The binder in this study covers a patch of strands and an adjoining loop on coenzyme PQQ synthesis protein D (PqqD) from Leucobacter exalbidus. The surface mixes nonpolar side chains with polar and charged ones, and the binder is a nanobody. All structures and outcomes here come from a model, so experiments could tell a different story.

Target sequence: MMWRRAEVASVESLERAAVMPLSGDLSHPPLVLERQAAAVWHVLRTEPRAEADIVADVAQLYGVDSALIAEDVRAFLAELAQQGLALVE

Starting nanobody: EVQLVESGGGLVQAGGSLRLSCVASGIEDSLKFMAWYRQPPGNERDWVATIFGDNISYADSVKGRFTVSRDNAKNTLYLQMNSLEPEDTATYYCWDIESDIWGQGTLVTVSS

Computed backbone of the complex, before any changes:
Amino acid sequence: MMWRRAEVASVESLERAAVMPLSGDLSHPPLVLERQAAAVWHVLRTEPRAEADIVADVAQLYGVDSALIAEDVRAFLAELAQQGLALVE
Amino acid sequence: EVQLVESGGGLVQAGGSLRLSCVASGIEDSLKFMAWYRQPPGNERDWVATIFGDNISYADSVKGRFTVSRDNAKNTLYLQMNSLEPEDTATYYCWDIESDIWGQGTLVTVSS
């Protein structure tokens, strides 16, 4: 699966991001991402990236085996997509 | 250091209006990423409204009744609350999203 950022407004730092979609249903608070969730967001780009590459980058940041976090990263990517913050292609 | 102080809360009858203020200090440049939350007695904090850059958004329960604005010269965020209902009774907090700092809150009580 290939994942990319949707069009968003954001305020980001190393371990935290607050993100909102620029269109769609805006009657929700900004999504606040911390620690591992922020790391997943940080490695997403506006260009599509393979899920395996996203997992590898996050795993490298935390010094862990990709296999240990792959399912959690995918679940979080799916949640971002449900919130309109990421797109799957 | 960011500090936020809310004011303007009080007792108001249903159907009435209040304007809350959130005075900010230590914010470098503007009230670009701010939110209002409220905590009804005995409940968790609920989102009310957000300014996020040029975007303003509201919870469905307050849409059309509440308006967020800001006065950058005074470093003040406002929440204009009209057509108040008893369900709006809560402590209202402003939140600086970028710094993750909350104010101390101001109590709004809406009586029947």
């Amino acid at each position: 699966m290939m994942w990319r950022r949707a069009e968003v407004a954001s305020v980001e730092s190393l371990e935290r991001a607050a993100v909102m979609p620029l269109s769609g249903d805006l009657s929700h608070p900004p999504l606040v991402l911390e620690r591992q969730a922020a790391a997943v967001w940080h490695v997403l780009r506006t260009e599509p990236r393979a899920e395996a590459d996203i997992v590898a980058d996050v795993a490298q940041l935390y010094g862990v085996d990709s296999a240990l976090i792959a399912e959690d990263v995918r679940a979080f990517l799916a949640e971002l997509a449900q919130q309109g913050l990421a797109l799957v292609e | 250091e960011v500090q936020l102080v809310e004011s303007g809360g009080g007792l108001v009858q249903a159907g009435g209006s209040l304007r809350l203020s959130c005075v900010a200090s230590g914010i470098e440049d503007s009230l670009k990423f701010m939110a209002w939350y409220r905590q009804p007695p005995g409940n968790e904090r609920d989102w009310v409204a957000t300014i996020f850059g040029d975007n303003i958004s509201y919870a469905d329960s307050v849409k059309g009744r509440f308006t967020v604005s800001r006065d950058n010269a005074k470093n003040t965020l406002y929440l204009q609350m009209n057509s108040l209902e008893p369900e709006d009774t809560a402590t209202y907090y402003c939140w600086d999203i970028e710094s993750d700092i909350w104010g101390q809150g101001t109590l709004v009580t809406v009586s029947s």

Numbering runs sequentially along each chain, with no antibody scheme. Replacements are always in the binder. Each variant is made from the current lead, initially the starting nanobody, and compared with it.

Q: What does T50→V + F52→Y + Y58→S + D100→E do? T50 touches target P30, F52 spans target A9–V11, A18, M20 and P30, Y58 grazes target S27, and D100 forms a salt bridge with target R16.

A: The set is predicted to be harmless but no help, so the lead stays. The pose shifts: V50 meets target M20, Y52 keeps only A9, S58 touches nothing steadily, and E100 loses R16. Binder F33 gains contacts, perhaps offsetting the losses.

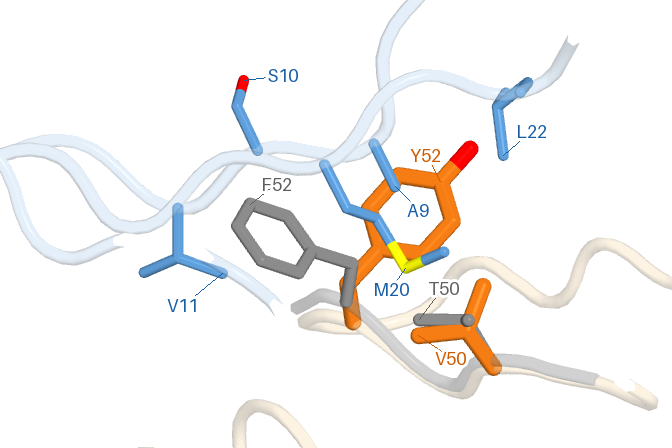
F52→Y and T50→V near target A9, V11 and M20, with the old binder overlaid on the new pose, old side chains gray, new ones orange and target residues blue. Dashes in these pictures mark polar contacts in a single prediction; only those that persist from model to model count as bonds in the text.

Q: How about D54→T + S57→A + I97→V + E98→L? D54 has no steady partner, S57 touches target L26, I97 makes a backbone hydrogen bond to target R16, and E98 rests on target V11.

A: This variant ranks higher and becomes the current lead. V97 keeps its bond and adds target A18 and P30, while L98 contacts V11 and E12 and makes its own backbone bond to R16. T54 and A57 behave as before. Leucine plausibly suits this greasy spot better than glutamate, though no replacement is tested alone.

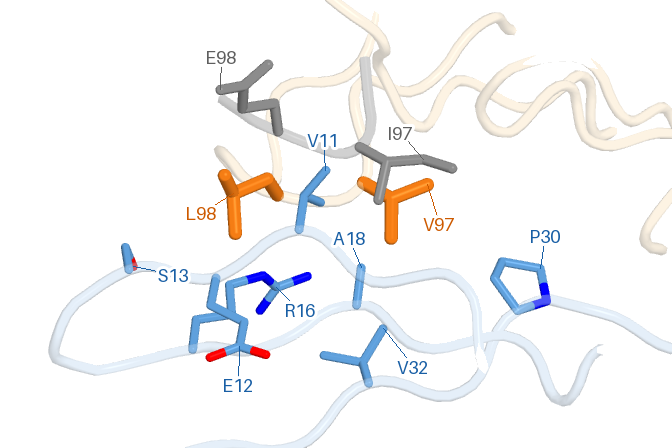
E98→L and I97→V with target V11, E12, R16, A18 and P30.

Q: What happens with D100→F, where the aspartate pairs with target R16?

A: Predicted binding is far worse, and the model cannot settle on a placement. Phenylalanine probably costs the charge pairing while adding awkward bulk.

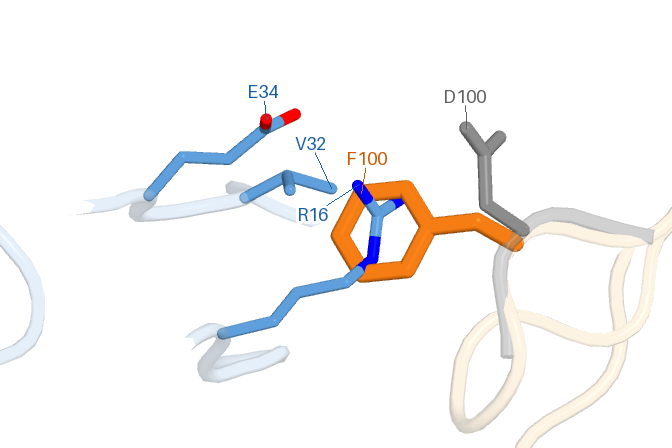
D100→F overlaid on the earlier pose, near target R16, V32 and E34.

Q: Next is F33→L + N55→H + V97→T + D100→W. F33 covers target V11, A18–M20 and P30, N55 brushes target L22, V97 contacts target R16, A18 and P30, and D100 holds R16. What follows?

A: The variant ranks much lower, with no reliable pose. Another aromatic at 100 is a suspect, but the other replacements may contribute.

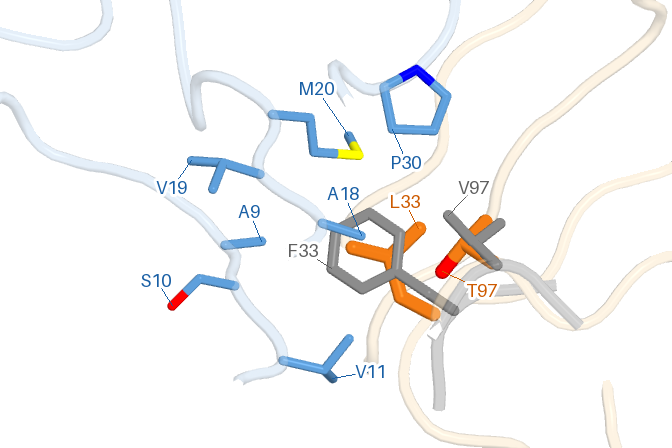
F33→L and V97→T with target V11, A18, M20 and P30.

Q: And N55→L + A57→Y + V97→W + L98→Q? N55 and A57 lie by target L22 and L26, while V97 and L98 bond to target R16 and touch the surface around it.

A: These are predicted to diminish binding sharply, leaving the placement uncertain. Tryptophan may crowd valine's space, and glutamine gives up nonpolar character.

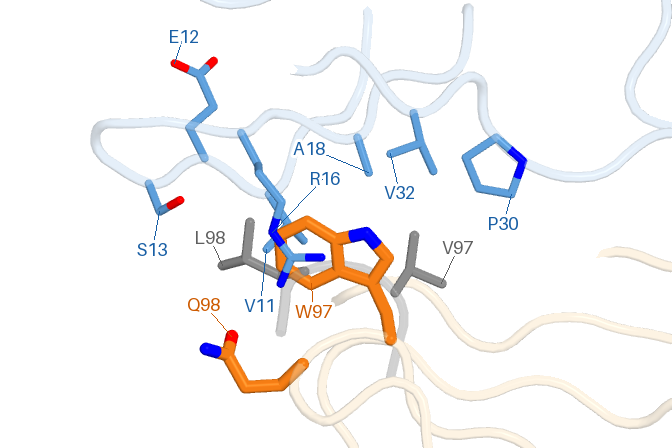
V97→W and L98→Q with target V11, R16, A18 and P30.

Q: What comes of T50→Y + F52→V + W95→Q + V97→H? T50 and V97 both touch target P30, F52 meets target A9 and M20, and W95 skims target R16, P30 and V32.

A: The result ranks far below the lead and has no dependable pose. Larger rings on both sides of target P30 could be too much, though the cause is not isolated.

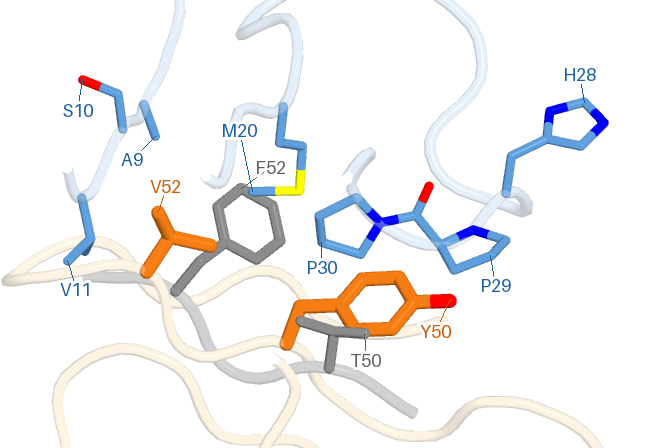
F52→V and T50→Y with target A9, M20 and P30.

Q: How does F33→Y + F52→K + L98→F + D100→E fare? The old residues contact, among others, target A18, M20, V11 and R16, respectively.

A: It is predicted to bind far worse, and its position is unresolved. Putting a hydroxyl and a charge against mostly nonpolar surface is one possible reason.

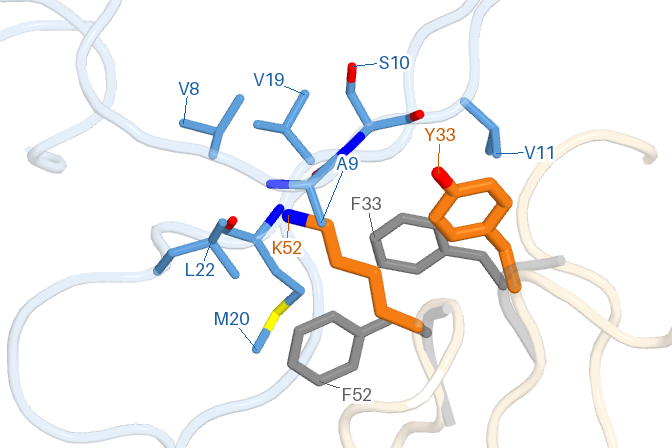
F33→Y and F52→K overlaid on the earlier pose, near target A9, V11 and M20.

Q: What about D100→H alone, at the salt bridge to target R16?

A: It ranks lower. H100 still touches R16, but the salt bridge goes, as does binder V97's backbone bond. Touching the arginine seems no substitute for pairing with its charge in this pose.

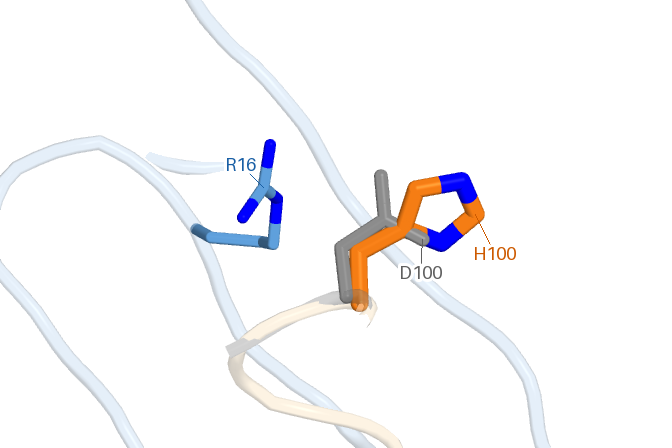
D100→H beside target R16.

Q: What is the effect of T50→V + F52→L + Y58→F + L98→Y? T50 meets target P30, F52 target A9 and M20, Y58 lightly target L26 and S27, and L98 target V11, E12 and R16.

A: The combination is predicted to be very harmful. With no trustworthy pose, contacts cannot explain why.

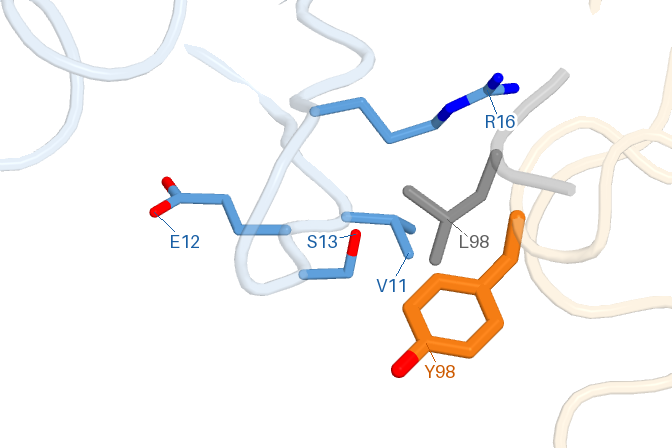
L98→Y with target V11, E12, S13 and R16.

Q: And T50→L by itself, where threonine sits against target P30?

A: The variant ranks much lower and finds no convincing placement. Leucine probably reaches too far for this space, whereas threonine-sized valine appeared earlier in a variant that held level.

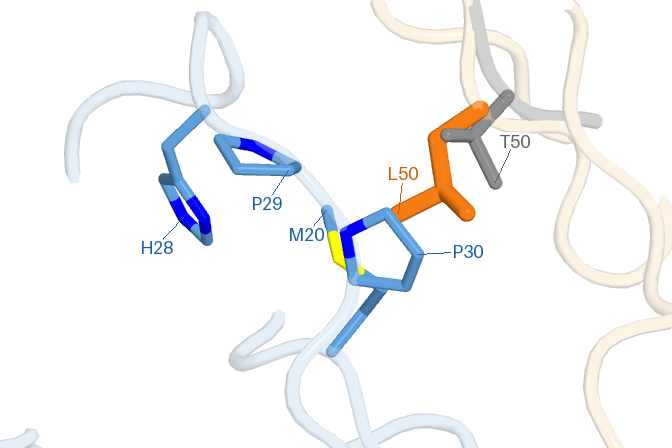
T50→L overlaid on the earlier pose, near target M20 and P30.

Q: What does F33→I + T50→I + F52→L + D100→E bring? F33, T50 and F52 together cover target A9, V11, A18–M20 and P30, and D100 pairs with target R16.

A: Modelled binding falls steeply, with no clear pose. Each swap looks mild, but together they may reshape too much of the binding face.

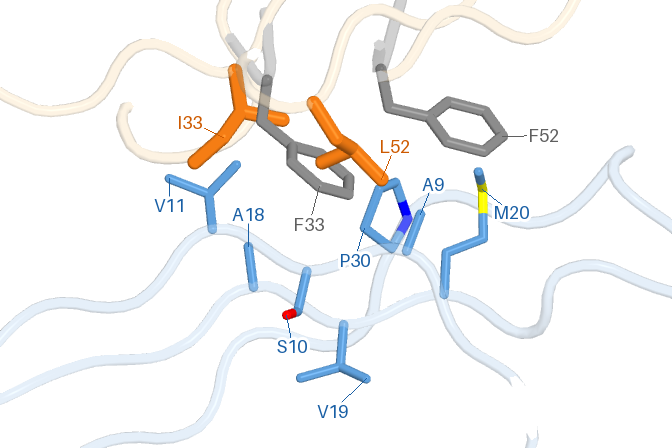
F33→I and F52→L with target A9, V11, A18 and M20.

Q: What happens with F52→M, where the ring contacts target A9 and M20?

A: It is predicted to boost binding and is carried forward. M52 keeps only A9, but binder N55 now meets target M20 and L22, and binder Y58 gains a backbone hydrogen bond to target S27. The flexible methionine may let its neighbours settle closer.

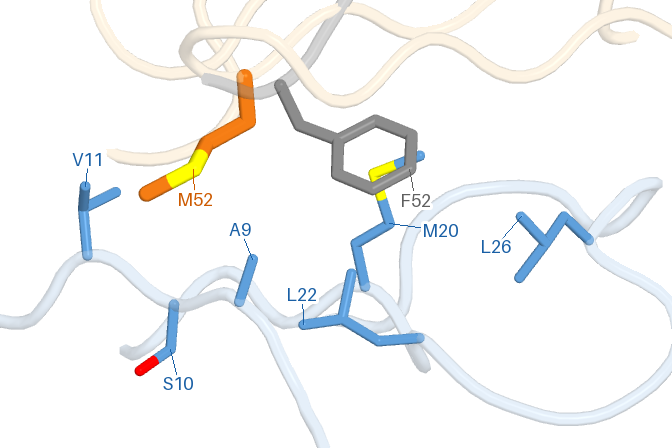
F52→M with target A9, M20 and L22.

Q: How about D29→I + K32→Y + F33→I + M52→F? D29 has no steady partner, K32 grazes target V11, F33 covers target V11, A18–M20 and P30, and M52 touches target A9.

A: This variant is predicted to bind better and takes over as the current lead. Y32, I33 and the restored F52 all meet target V11, with I33 also touching S10, A18 and V19, while I29 stays off the target. Enclosing that valine in nonpolar groups is a plausible gain. I33 also appeared in a much lower-ranked variant, so context seems to matter.

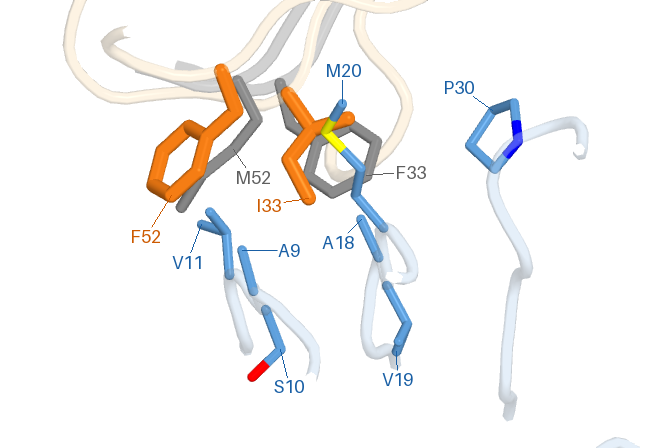
F33→I and M52→F with target A9, V11, A18 and V19.

Q: What follows from L31→F + I33→L + T50→S + A59→G? L31 and A59 brush target V11 and S27, I33 contacts target S10, V11, A18 and V19, and T50 contacts target M20 and P30.

A: The variant ranks lower. L33 trades target S10 and V11 for M20 and P30, which S50 now only skims. F31 adds nothing, and G59 loses touch. Thinner packing at V11 and around position 50 may be responsible.

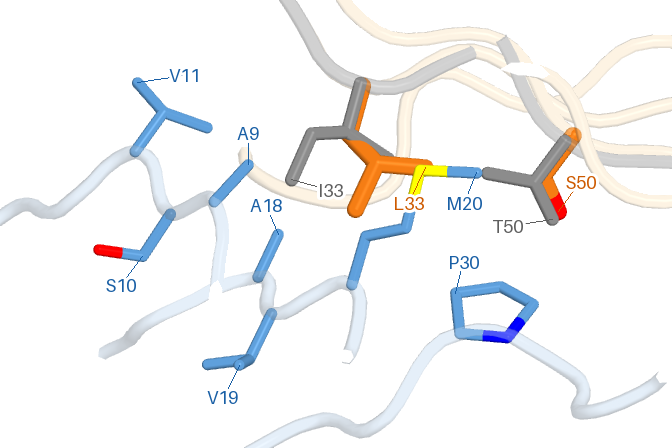
I33→L and T50→S with target V11, M20 and P30.

Q: And A57→K, where alanine lightly touches target M20 and L26?

A: It is predicted to be harmful. K57 reaches target M20 and L22 and hydrogen-bonds to L22's backbone. Elsewhere, binder V97's bond to target R16 passes to binder S99, and D100 packs less against R16. The local gain may be paid for across the interface.

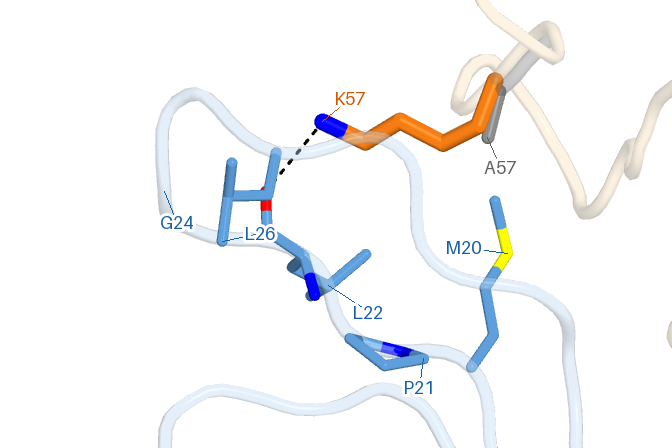
A57→K with target M20, L22 and L26.

Q: What does I33→W + F52→Y + A57→G + L98→T do? I33 and F52 share target V11, A57 skims target M20 and L26, and L98 spans target V11–S13 and R16–A18.

A: Predicted binding is worse. W33 spreads widely, Y52 touches target A9, M20 and L22, and G57 just reaches L26. But T98 merely grazes V11 and lacks the R16 backbone bond, and binder Y32 loses V11. Those losses likely outweigh the tryptophan's coverage.

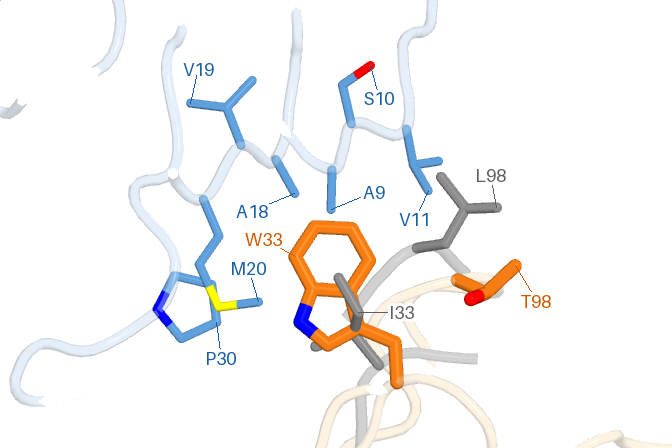
I33→W and L98→T with the old binder overlaid on the new pose, near target V11, A18 and M20.

Q: How does L31→G + T50→S + Y58→L + D100→Y fare? L31 brushes target V11, T50 contacts target M20 and P30, Y58 bonds to target S27, and D100 pairs with target R16.

A: It ranks far lower. G31 and S50 keep similar contacts, but L58 loses the S27 bond, and Y100 leaves R16 for target V32 and a hydrogen bond to E34. The missing salt bridge is a likely contributor.

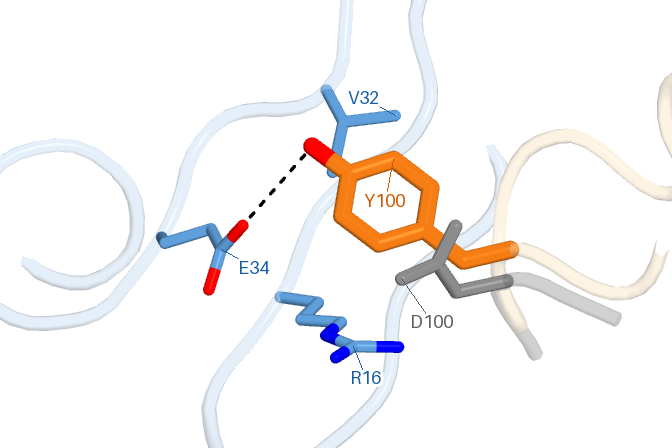
D100→Y with target R16, V32 and E34.

The best design overall carries D29→I + K32→Y + F33→I + D54→T + S57→A + I97→V + E98→L, with position 52 back at phenylalanine. It ranks far above the start and has a confidently modelled interface.

Final nanobody: EVQLVESGGGLVQAGGSLRLSCVASGIEISLYIMAWYRQPPGNERDWVATIFGTNIAYADSVKGRFTVSRDNAKNTLYLQMNSLEPEDTATYYCWDVLSDIWGQGTLVTVSS

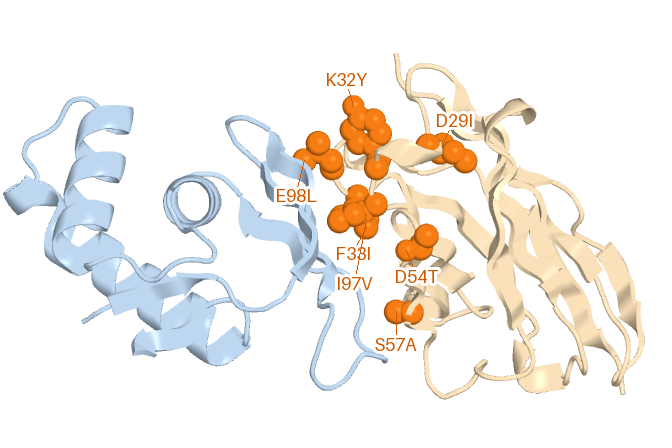
The whole final complex, with the target pale blue, the binder pale orange and side chains that differ from the start as orange spheres.

What does this target want? The predictions favor nonpolar cover for target V11 and A18, supplied by binder Y32, I33, F52, V97 and L98, with methionine also workable at 52. They favor holding target R16 through backbone bonds from 97 and 98 and a salt bridge from D100. Along the target's loop, binder W47 lies across S27–P30, N55 meets L22, and Y58, D60 and K63 hydrogen-bond to S27. Position 50 appears to need a compact side chain such as threonine against target M20 and P30.

The predictions argue against rings at 100, leucine at 50 and lysine at 57, and, less certainly, against bulk at 97 or polar residues at 98. New contacts in one place seem worth little if they loosen the hold on target V11 or R16.